Q: The target is a DUF1579 domain-containing protein from Herpetosiphon: MDAQTHSPDSLLTDLIGQWHGIARTWFDPATVVDESPIQGTFRQIGESRFVLYEYDGTFEGNPLHGAAIYGYNQWTQRFEGVWVDSFHMTTNIMVSTGIPGDSQLNVQGTYLVEGSLPWGWRTTIVVEHADRLTLTCYNRAPDGPETRAIEIQYHRV

The starting binder is a nanobody, numbered sequentially along its chain: EVQLVESGGGVVQPGGSLRLSCAASGFTLSTYNVYWYRQAAGIERELIASILLFDVINYVKSVKGRFTISRDNSENTMYLQMNSLRAEDTGLYYCATSPGFFADVRNIGHWGQGTLVTVSS

Predicted starting complex, target first:
């Protein structure tokens, strides 16, 4: 059936390392509004099964920094994440969850915007090769389609 | 230097129209969430209209159908077209911007100084 099956732990540990790349940002489906260098690290928190992601980049020359913690909840059988970002999220802390049985890190959360119903935000992280990782974020306005918002193409240092 | 400068306020009779403008300099308006607020005498400033990222437009109930927010990215300017004006629309009108995807009015990055709109017969 499955020629190669990775445990949730192996999917998380495959991320570990230092990464440099380019972040592309869309505020509408047709236009890249920013394309900037970014660097990030994924590290194990102590000897736990949690992975801490930290990154530094820019948007239109303005520095941004962020962090996320990813893990696999064996009781709910879902990936989970917590995310903060100094530029995009102000004081929000986003908690995101996956669905049971996912074969990759794919977590979804919501965020609040004044004057609007809550928006959706989905993050995927795929290790394509030992030295290549793609992190993609999708944005969903209330009652709207999901659209790609951020894509980071990382290479291992 | 970063600035937002409103214009277009004035005195108008009930039922009339005004178009407010807000010119941005020192930053690119198209990558920000943009807002119009108003403040009547003795009342706190209230959000009345916004264009959020991905061109998501919101209005408060009291202006919906009468006011239209828009943006001209080539002129780095946002607008508020106000039709069917009523006495209760009298107040100072401010434009504002905030950065990033997850806009929060508590973290407005730039404010204009305001333009006065007076609706009286």
């Amino acid at each position: 059936m499955d020629a190669q099956t990775h445990s949730p732990d192996s999917l998380l540990t495959d991320l570990i390392g230092q990464w440099h790349g380019i972040a592309r940002t869309w505020f509408d489906p047709a236009t890249v509004v920013d394309e900037s260098p970014i660097q990030g690290t994924f590290r194990q928190i102590g000897e736990s099964r949690f992975v801490l992601y930290e990154y530094d980049g820019t948007f239109e020359g303005n520095p941004l920094h962020g962090a996320a913690i990813y893990g696999y909840n064996q009781w709910t059988q879902r990936f989970e994440g917590v995310w903060v970002d100094s530029f995009h999220m102000t004081t929000n802390i986003m908690v995101s969850t996956g669905i049971p049985g996912d074969s990759q890190l794919n977590v979804q959360g919501t965020y609040l915007v004044e004057g609007s119903l809550p928006w959706g935000w989905r993050t995927t992280i795929v290790v394509e090769h030992a030295d290549r990782l793609t992190l993609t974020c999708y944005n969903r306005a209330p009652d709207g389609p999901e659209t790609r918002a951020i894509e980071i193409q990382y290479h291992r240092v | 230097e970063v600035q937002l400068v409103e214009s277009g306020g004035g005195v108008v009779q009930p039922g009339g129209s005004l178009r407010l403008s807000c010119a941005a300099s020192g930053f690119t308006l198209s990558t920000y969430n943009v807002y119009w607020y108003r403040q009547a005498a003795g009342i706190e400033r209230e959000l009345i209209a916004s264009i959020l990222l991905f061109d998501v437009i919101n209005y408060v109930k009291s202006v919906k159908g009468r006011f239209t927010i828009s943006r001209d990215n080539s002129e780095n300017t946002m607008y508020l077209q106000m039709n069917s004006l009523r006495a209760e629309d009298t107040g100072l009108y401010y434009c504002a911007t905030s950065p990033g995807f997850f806009a929060d009015v508590r973290n407005i990055g730039h404010w204009g100084q305001g333009t006065l709109v007076t609706v009286s017969s």

All structures and binding outcomes discussed here are computed predictions, and none comes from an experiment.

The first trial puts S30->R, F102->L and N107->T into the binder. What happens?

A: S30 in CDR1 has no consistent partner. In CDR3, F102 rests against the target's W83, H88, M89, M94, Y111 and W121, sharing a backbone hydrogen bond with H88, while N107 meets target T90. Predicted binding is about the same, so the starting design remains the template. L102 keeps target H88, M89 and Y111 and adds N92, while R30 and T107 only graze the surface. Leucine may preserve enough nonpolar contact to serve.

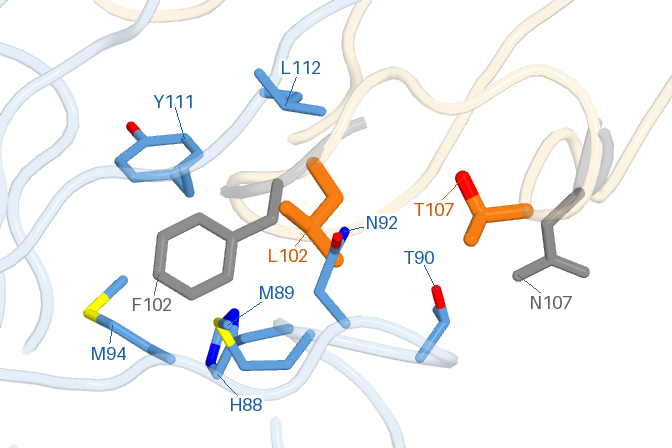
F102->L and N107->T near target H88, M89, T90 and Y111, with old side chains gray, new ones orange and target residues blue. Throughout, dashed lines are the polar contacts of just the one model drawn; only those that persist from model to model count as bonds in the text.

Q: What about L52->E, F54->N and R106->N?

A: In CDR2, L52 lies against target V113 and W119, and F54 against target F27, D28 and N139, with a backbone hydrogen bond to F27. R106 in CDR3 brushes target T91. The trial is predicted to impair binding severely. The variant cannot be placed reliably, but swapping two hydrophobic side chains for polar ones plausibly spoils their packing.

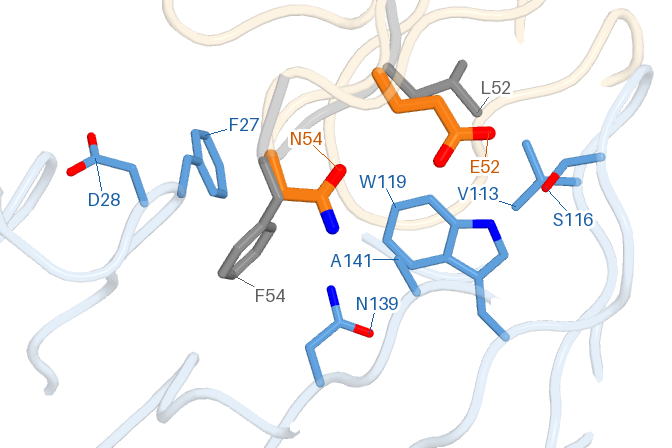
F54->N and L52->E, overlaid on the template's pose, near target F27, V113 and W119.

Q: How do L53->F, G100->Y and V105->H fare?

A: L53 in CDR2 touches target F27. In CDR3, G100 skims target F87 and H88, and V105 meets target E114. Predicted binding is weaker, with no dependable model of the complex. All three residues grow, so crowding is possible, though none can be singled out.

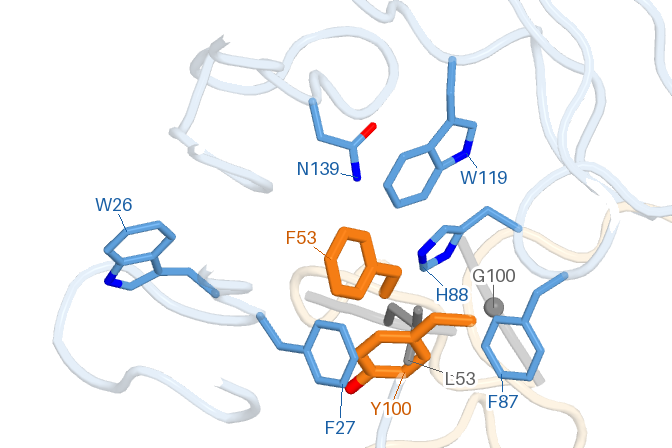
L53->F and G100->Y beside target F27, F87 and H88.

Q: And F101->V alone?

A: This CDR3 ring sits among the target's T25, F27, H88, W121, A149 and I150, with a backbone hydrogen bond to H88. The predicted effect is strongly negative. No trustworthy pose emerges, but valine is probably too short to fill that largely hydrophobic pocket.

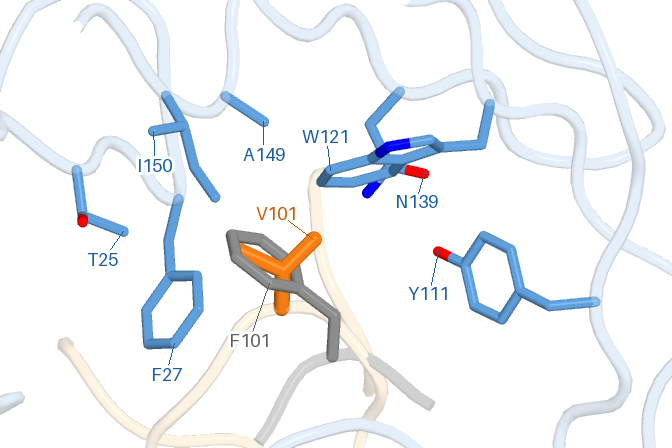
F101->V among target T25, F27, W121, A149 and I150.

Q: What comes of S30->T, F102->Y and R106->S?

A: S30 has no regular contact, F102 occupies the patch around target M89 and Y111, and R106 just reaches target T91. Together the substitutions are predicted to impair binding. The variant's placement is uncertain, so contacts cannot explain the loss.

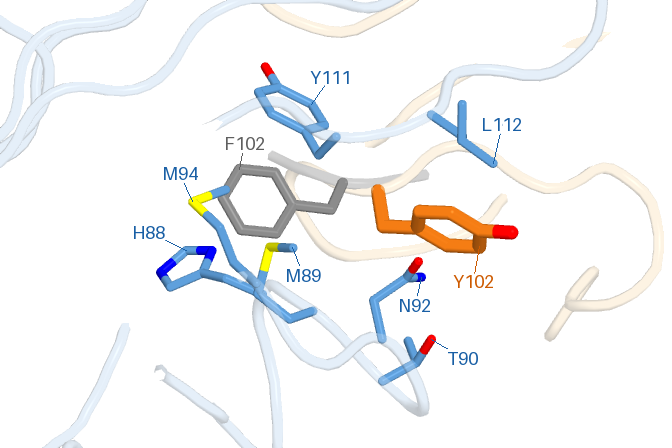
F102->Y near target H88, M89, M94 and Y111.

Q: What does P99->R do?

A: P99 in CDR3 leans on target F87. Predicted binding becomes much stronger, and this variant is the new template. R99 lies against target F27 and forms a salt bridge with E60, probably because arginine is long enough to pass the ring and reach the acid. Elsewhere, binder F54, V56 and R106 gain contacts with target T147, P142 and T91 respectively, although F102 loses its backbone hydrogen bond.

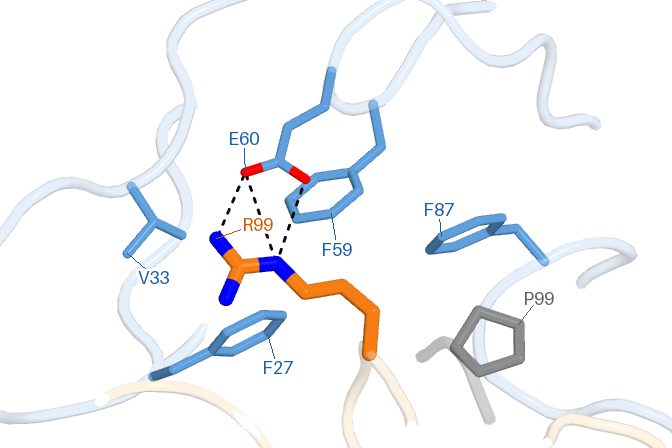
P99->R with target F27, E60 and F87.

Q: What if F102->Y is made by itself on this template?

A: Here F102 contacts target H88, M89 and Y111. The predicted effect is neutral, and the template keeps phenylalanine. Y102 settles against target M89, T90 and N92, where the polar side chains may accommodate its hydroxyl. Because the template has changed, this does not settle its role in the earlier triple substitution.

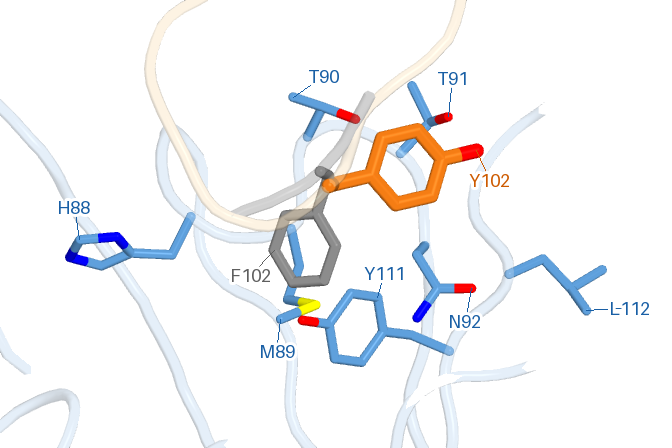
F102->Y beside target M89, T90 and N92.

Q: And N107->T on its own?

A: N107 rests on target T90. Predicted binding is essentially unchanged, so the substitution is not kept. Threonine makes the same contact, suggesting that either small polar residue suffices.

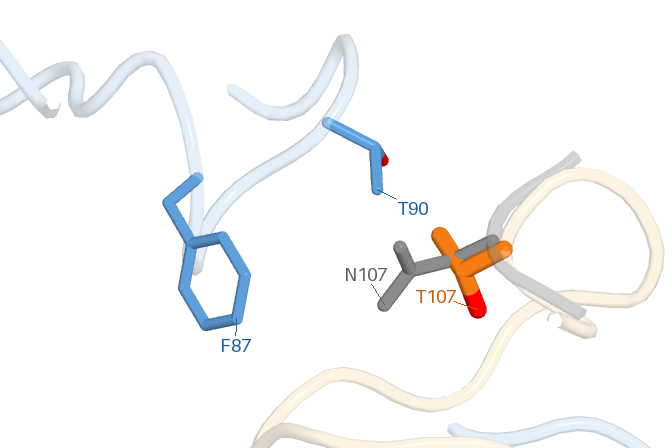
N107->T next to target F87 and T90.

Q: How about N58->D, R99->L and V105->L?

A: N58 in CDR2 touches target G115 and S116, R99 engages target F27 and E60, and V105 grazes target E114. Predicted binding is far weaker, and no reliable pose results. Leucine cannot form the salt bridge, a likely cost, and aspartate may be unwelcome near the acidic E114.

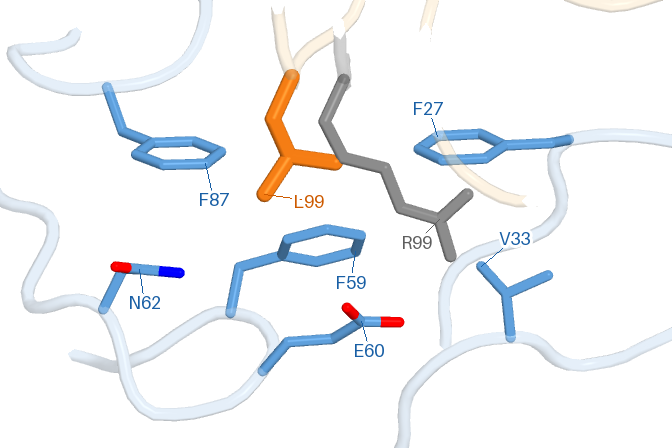
R99->L near target F27, E60 and F87.

Q: What follows from L52->F?

A: L52 sits against target V113 and W119. The predicted effect is negative. Phenylalanine keeps both partners, but binder F54 loses target W119 and binder V56 loses target P142. The bigger ring may nudge the rest of CDR2 away.

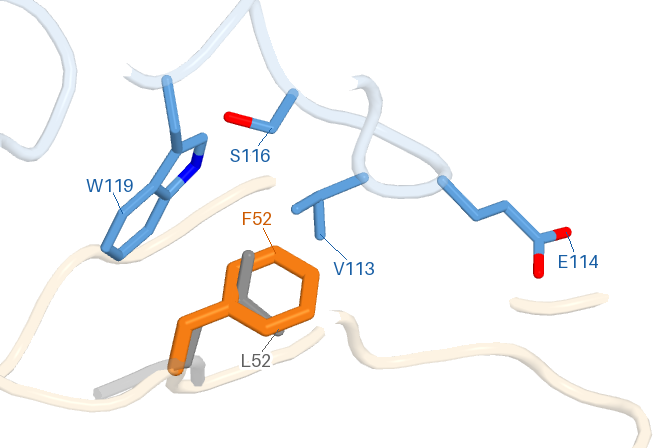
L52->F against target V113 and W119.

Q: And L52->F combined with R99->G and D104->E?

A: L52 has those same partners, R99 pairs with target E60 beside F27, and D104 in CDR3 lightly touches target T90 and T91. This combination is predicted to impair binding greatly. There is no credible pose to inspect. Since L52->F alone costs less, losing the arginine plausibly adds to the damage, though D104->E could contribute.

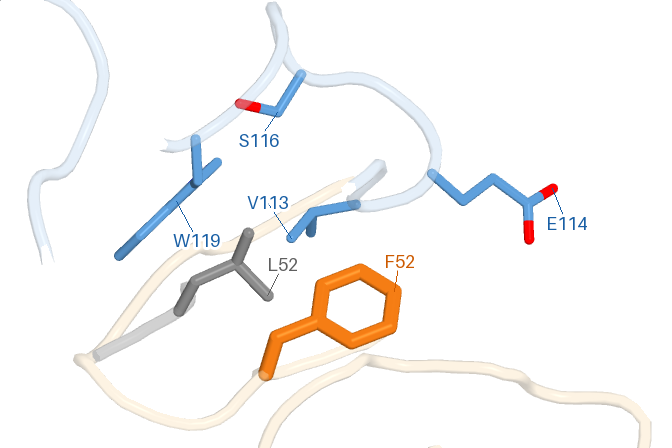
L52->F with target V113, E114, S116 and W119.

Q: What happens with L53->Y, F54->K and F101->Y?

A: L53 contacts target F27, F54 covers target D28, P29, W119 and T147, and F101 fills the pocket by target W121. The predicted effect is sharply negative. Y53 hydrogen-bonds to target T147 and Y101 to the backbone of target W26, but Y101 loses the target's T25, H88 and I150, and K54 makes only glancing contact. The new hydrogen bonds apparently do not repay the disturbed packing.

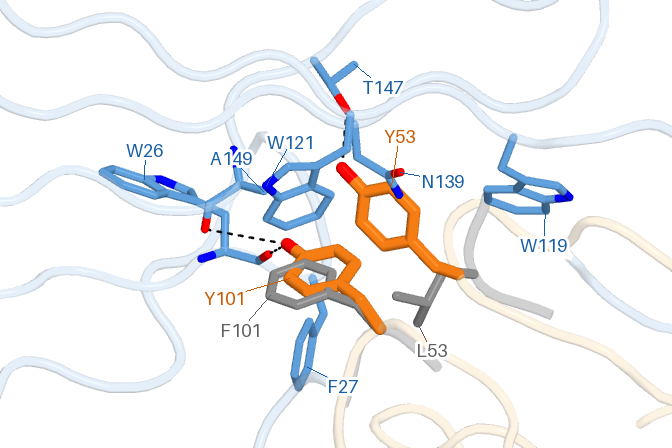
F101->Y and L53->Y among target W26, F27, W121 and T147.

Q: What about L53->W alone?

A: L53 rests against target F27. Predicted binding is much weaker. Tryptophan still meets F27, but binder L52 loses target V113 and W119, and the binder's framework residue L47 loses target E114. Other CDR2 residues pick up contacts with target V113 and E114, suggesting that the bulky ring shifts the loop into a poorer fit.

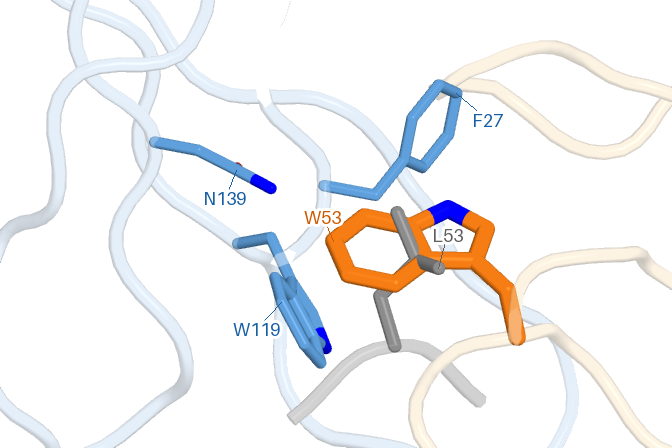
L53->W near target F27, W119 and N139.

Q: How does F54->L turn out?

A: F54 lies across target D28, P29, W119 and T147. The substitution is predicted to improve binding and joins the template. L54 only brushes those residues, along with target F27, N139 and A141. Lighter contact does not readily explain a gain; perhaps a smaller hydrophobic side chain fits with less strain.

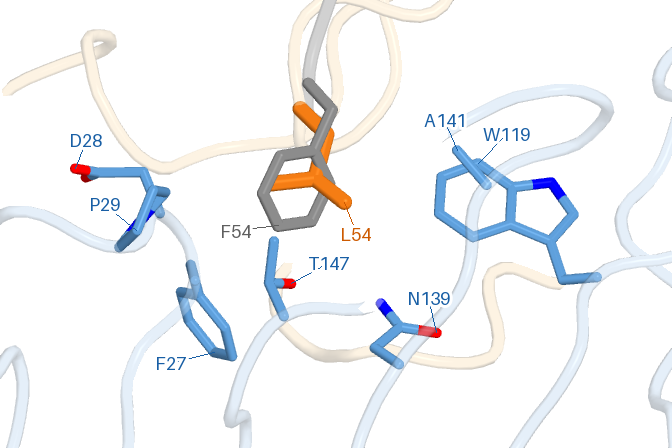
F54->L beside target D28, P29, W119 and T147.

Q: And S98->A?

A: S98 in CDR3 makes no lasting contact with the target. Predicted binding stays about level, and the template keeps serine. Alanine finds no partner either, which probably explains the indifference.

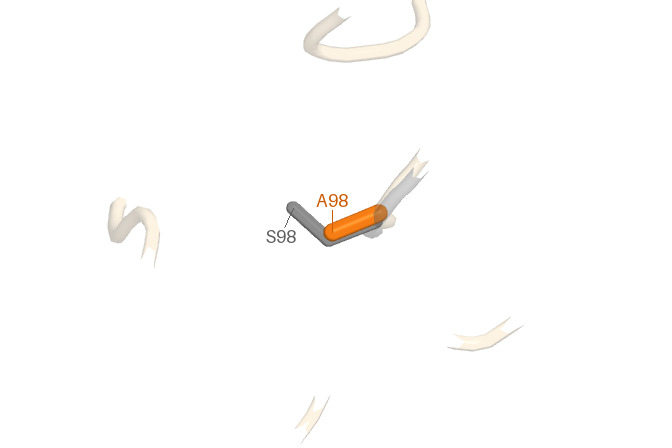
S98->A, with no target residue close enough to be drawn.

Q: What do Y32->H, L54->G and N107->R do together?

A: Y32 in CDR1 has no stable partner, L54 skims the surface around target P29 and W119, and N107 touches target T90. The predicted effect is negative. R107 keeps T90 and adds packing and a hydrogen bond to the backbone of target F87, but H32 and G54 hold nothing steadily, and binder framework residue Y37 loses a hydrogen bond to target E114. Glycine may leave CDR2 too loose, though the trial does not isolate it.

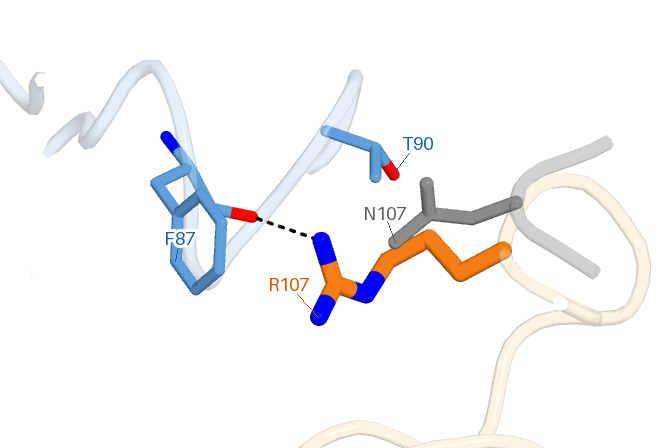
N107->R with target F87 and T90.

Q: What is the result of S98->A, F102->H and A103->V?

A: S98 lacks a regular partner, F102 contacts target W83, H88, M89, M94 and Y111, and its neighbor A103 grazes target L112, V113 and E114. Predicted binding is stronger, and all three substitutions enter the template. H102 lies against target M89, N92 and Y111, restores the backbone hydrogen bond with H88 and adds a hydrogen bond to T90. Neither A98 nor V103 consistently touches the target. Histidine's compact, polar ring plausibly suits this mixed patch, and S98->A alone is neutral, but the effects of H102 and V103 cannot be separated.

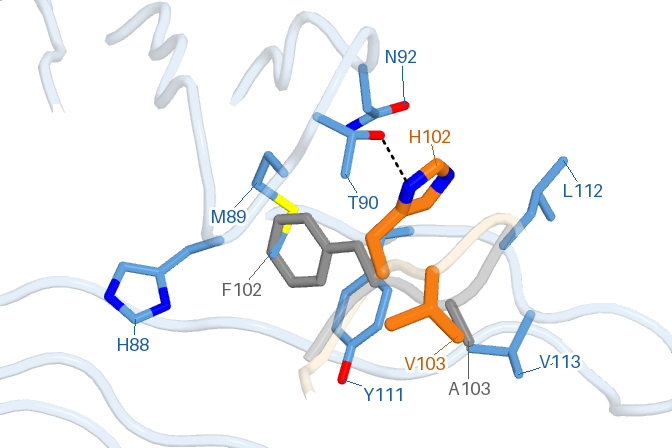
F102->H and A103->V near target H88, M89, T90, N92 and Y111.

Q: How about L52->I, V56->A and R99->T?

A: L52 touches target V113 and W119, V56 in CDR2 also meets W119, and R99 lies on target F27 while pairing with E60. The trial is predicted to impair binding heavily. I52 and A56 keep those partners, whereas T99 reaches only target F87. The missing salt bridge is the likeliest cause, although the other substitutions may share the blame.

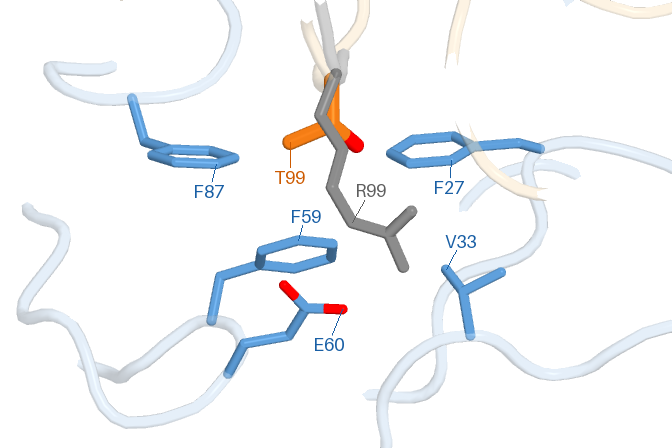
R99->T near target F27, E60 and F87.

Q: Which design comes out best overall?

A: It carries F54->L, S98->A, P99->R, F102->H and A103->V. Its predicted binding is far stronger than the starting design's, and its interface is modelled with confidence. Its sequence is: EVQLVESGGGVVQPGGSLRLSCAASGFTLSTYNVYWYRQAAGIERELIASILLLDVINYVKSVKGRFTISRDNSENTMYLQMNSLRAEDTGLYYCATARGFHVDVRNIGHWGQGTLVTVSS

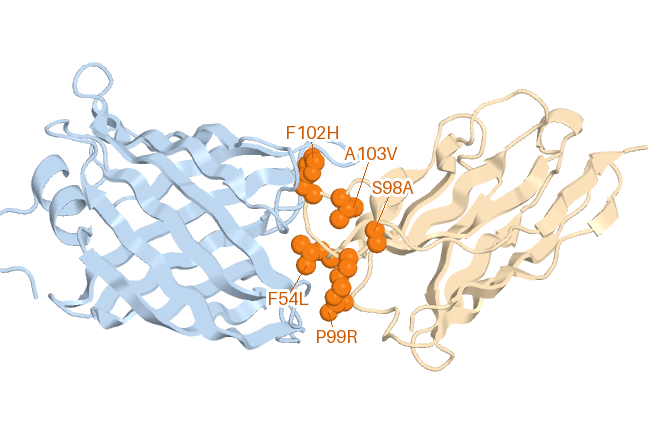
The whole final complex, with the target pale blue, the binder pale orange and side chains that differ from the start as orange spheres.

Q: What does this target want from a binder?

A: In CDR3, the predictions favor arginine at 99, lying on target F27 and pairing with E60, and phenylalanine at 101, filling the pocket lined by target F27, W121, A149 and I150. Binder position 102 is more forgiving, and the best design has a histidine there that hydrogen-bonds to target H88 and T90. At binder position 107, asparagine and threonine do equally well.

In CDR2, they favor medium-sized hydrophobic side chains, with leucines at 52, 53 and 54 facing the target's F27, V113 and W119. They argue against large rings at binder positions 52 and 53 and against shrinking 101. Replacing R99, or putting polar residues or glycine at 54, also looks unfavorable, though that evidence comes only from combined substitutions. An added hydrogen bond is no assurance of stronger predicted binding when the surrounding fit suffers.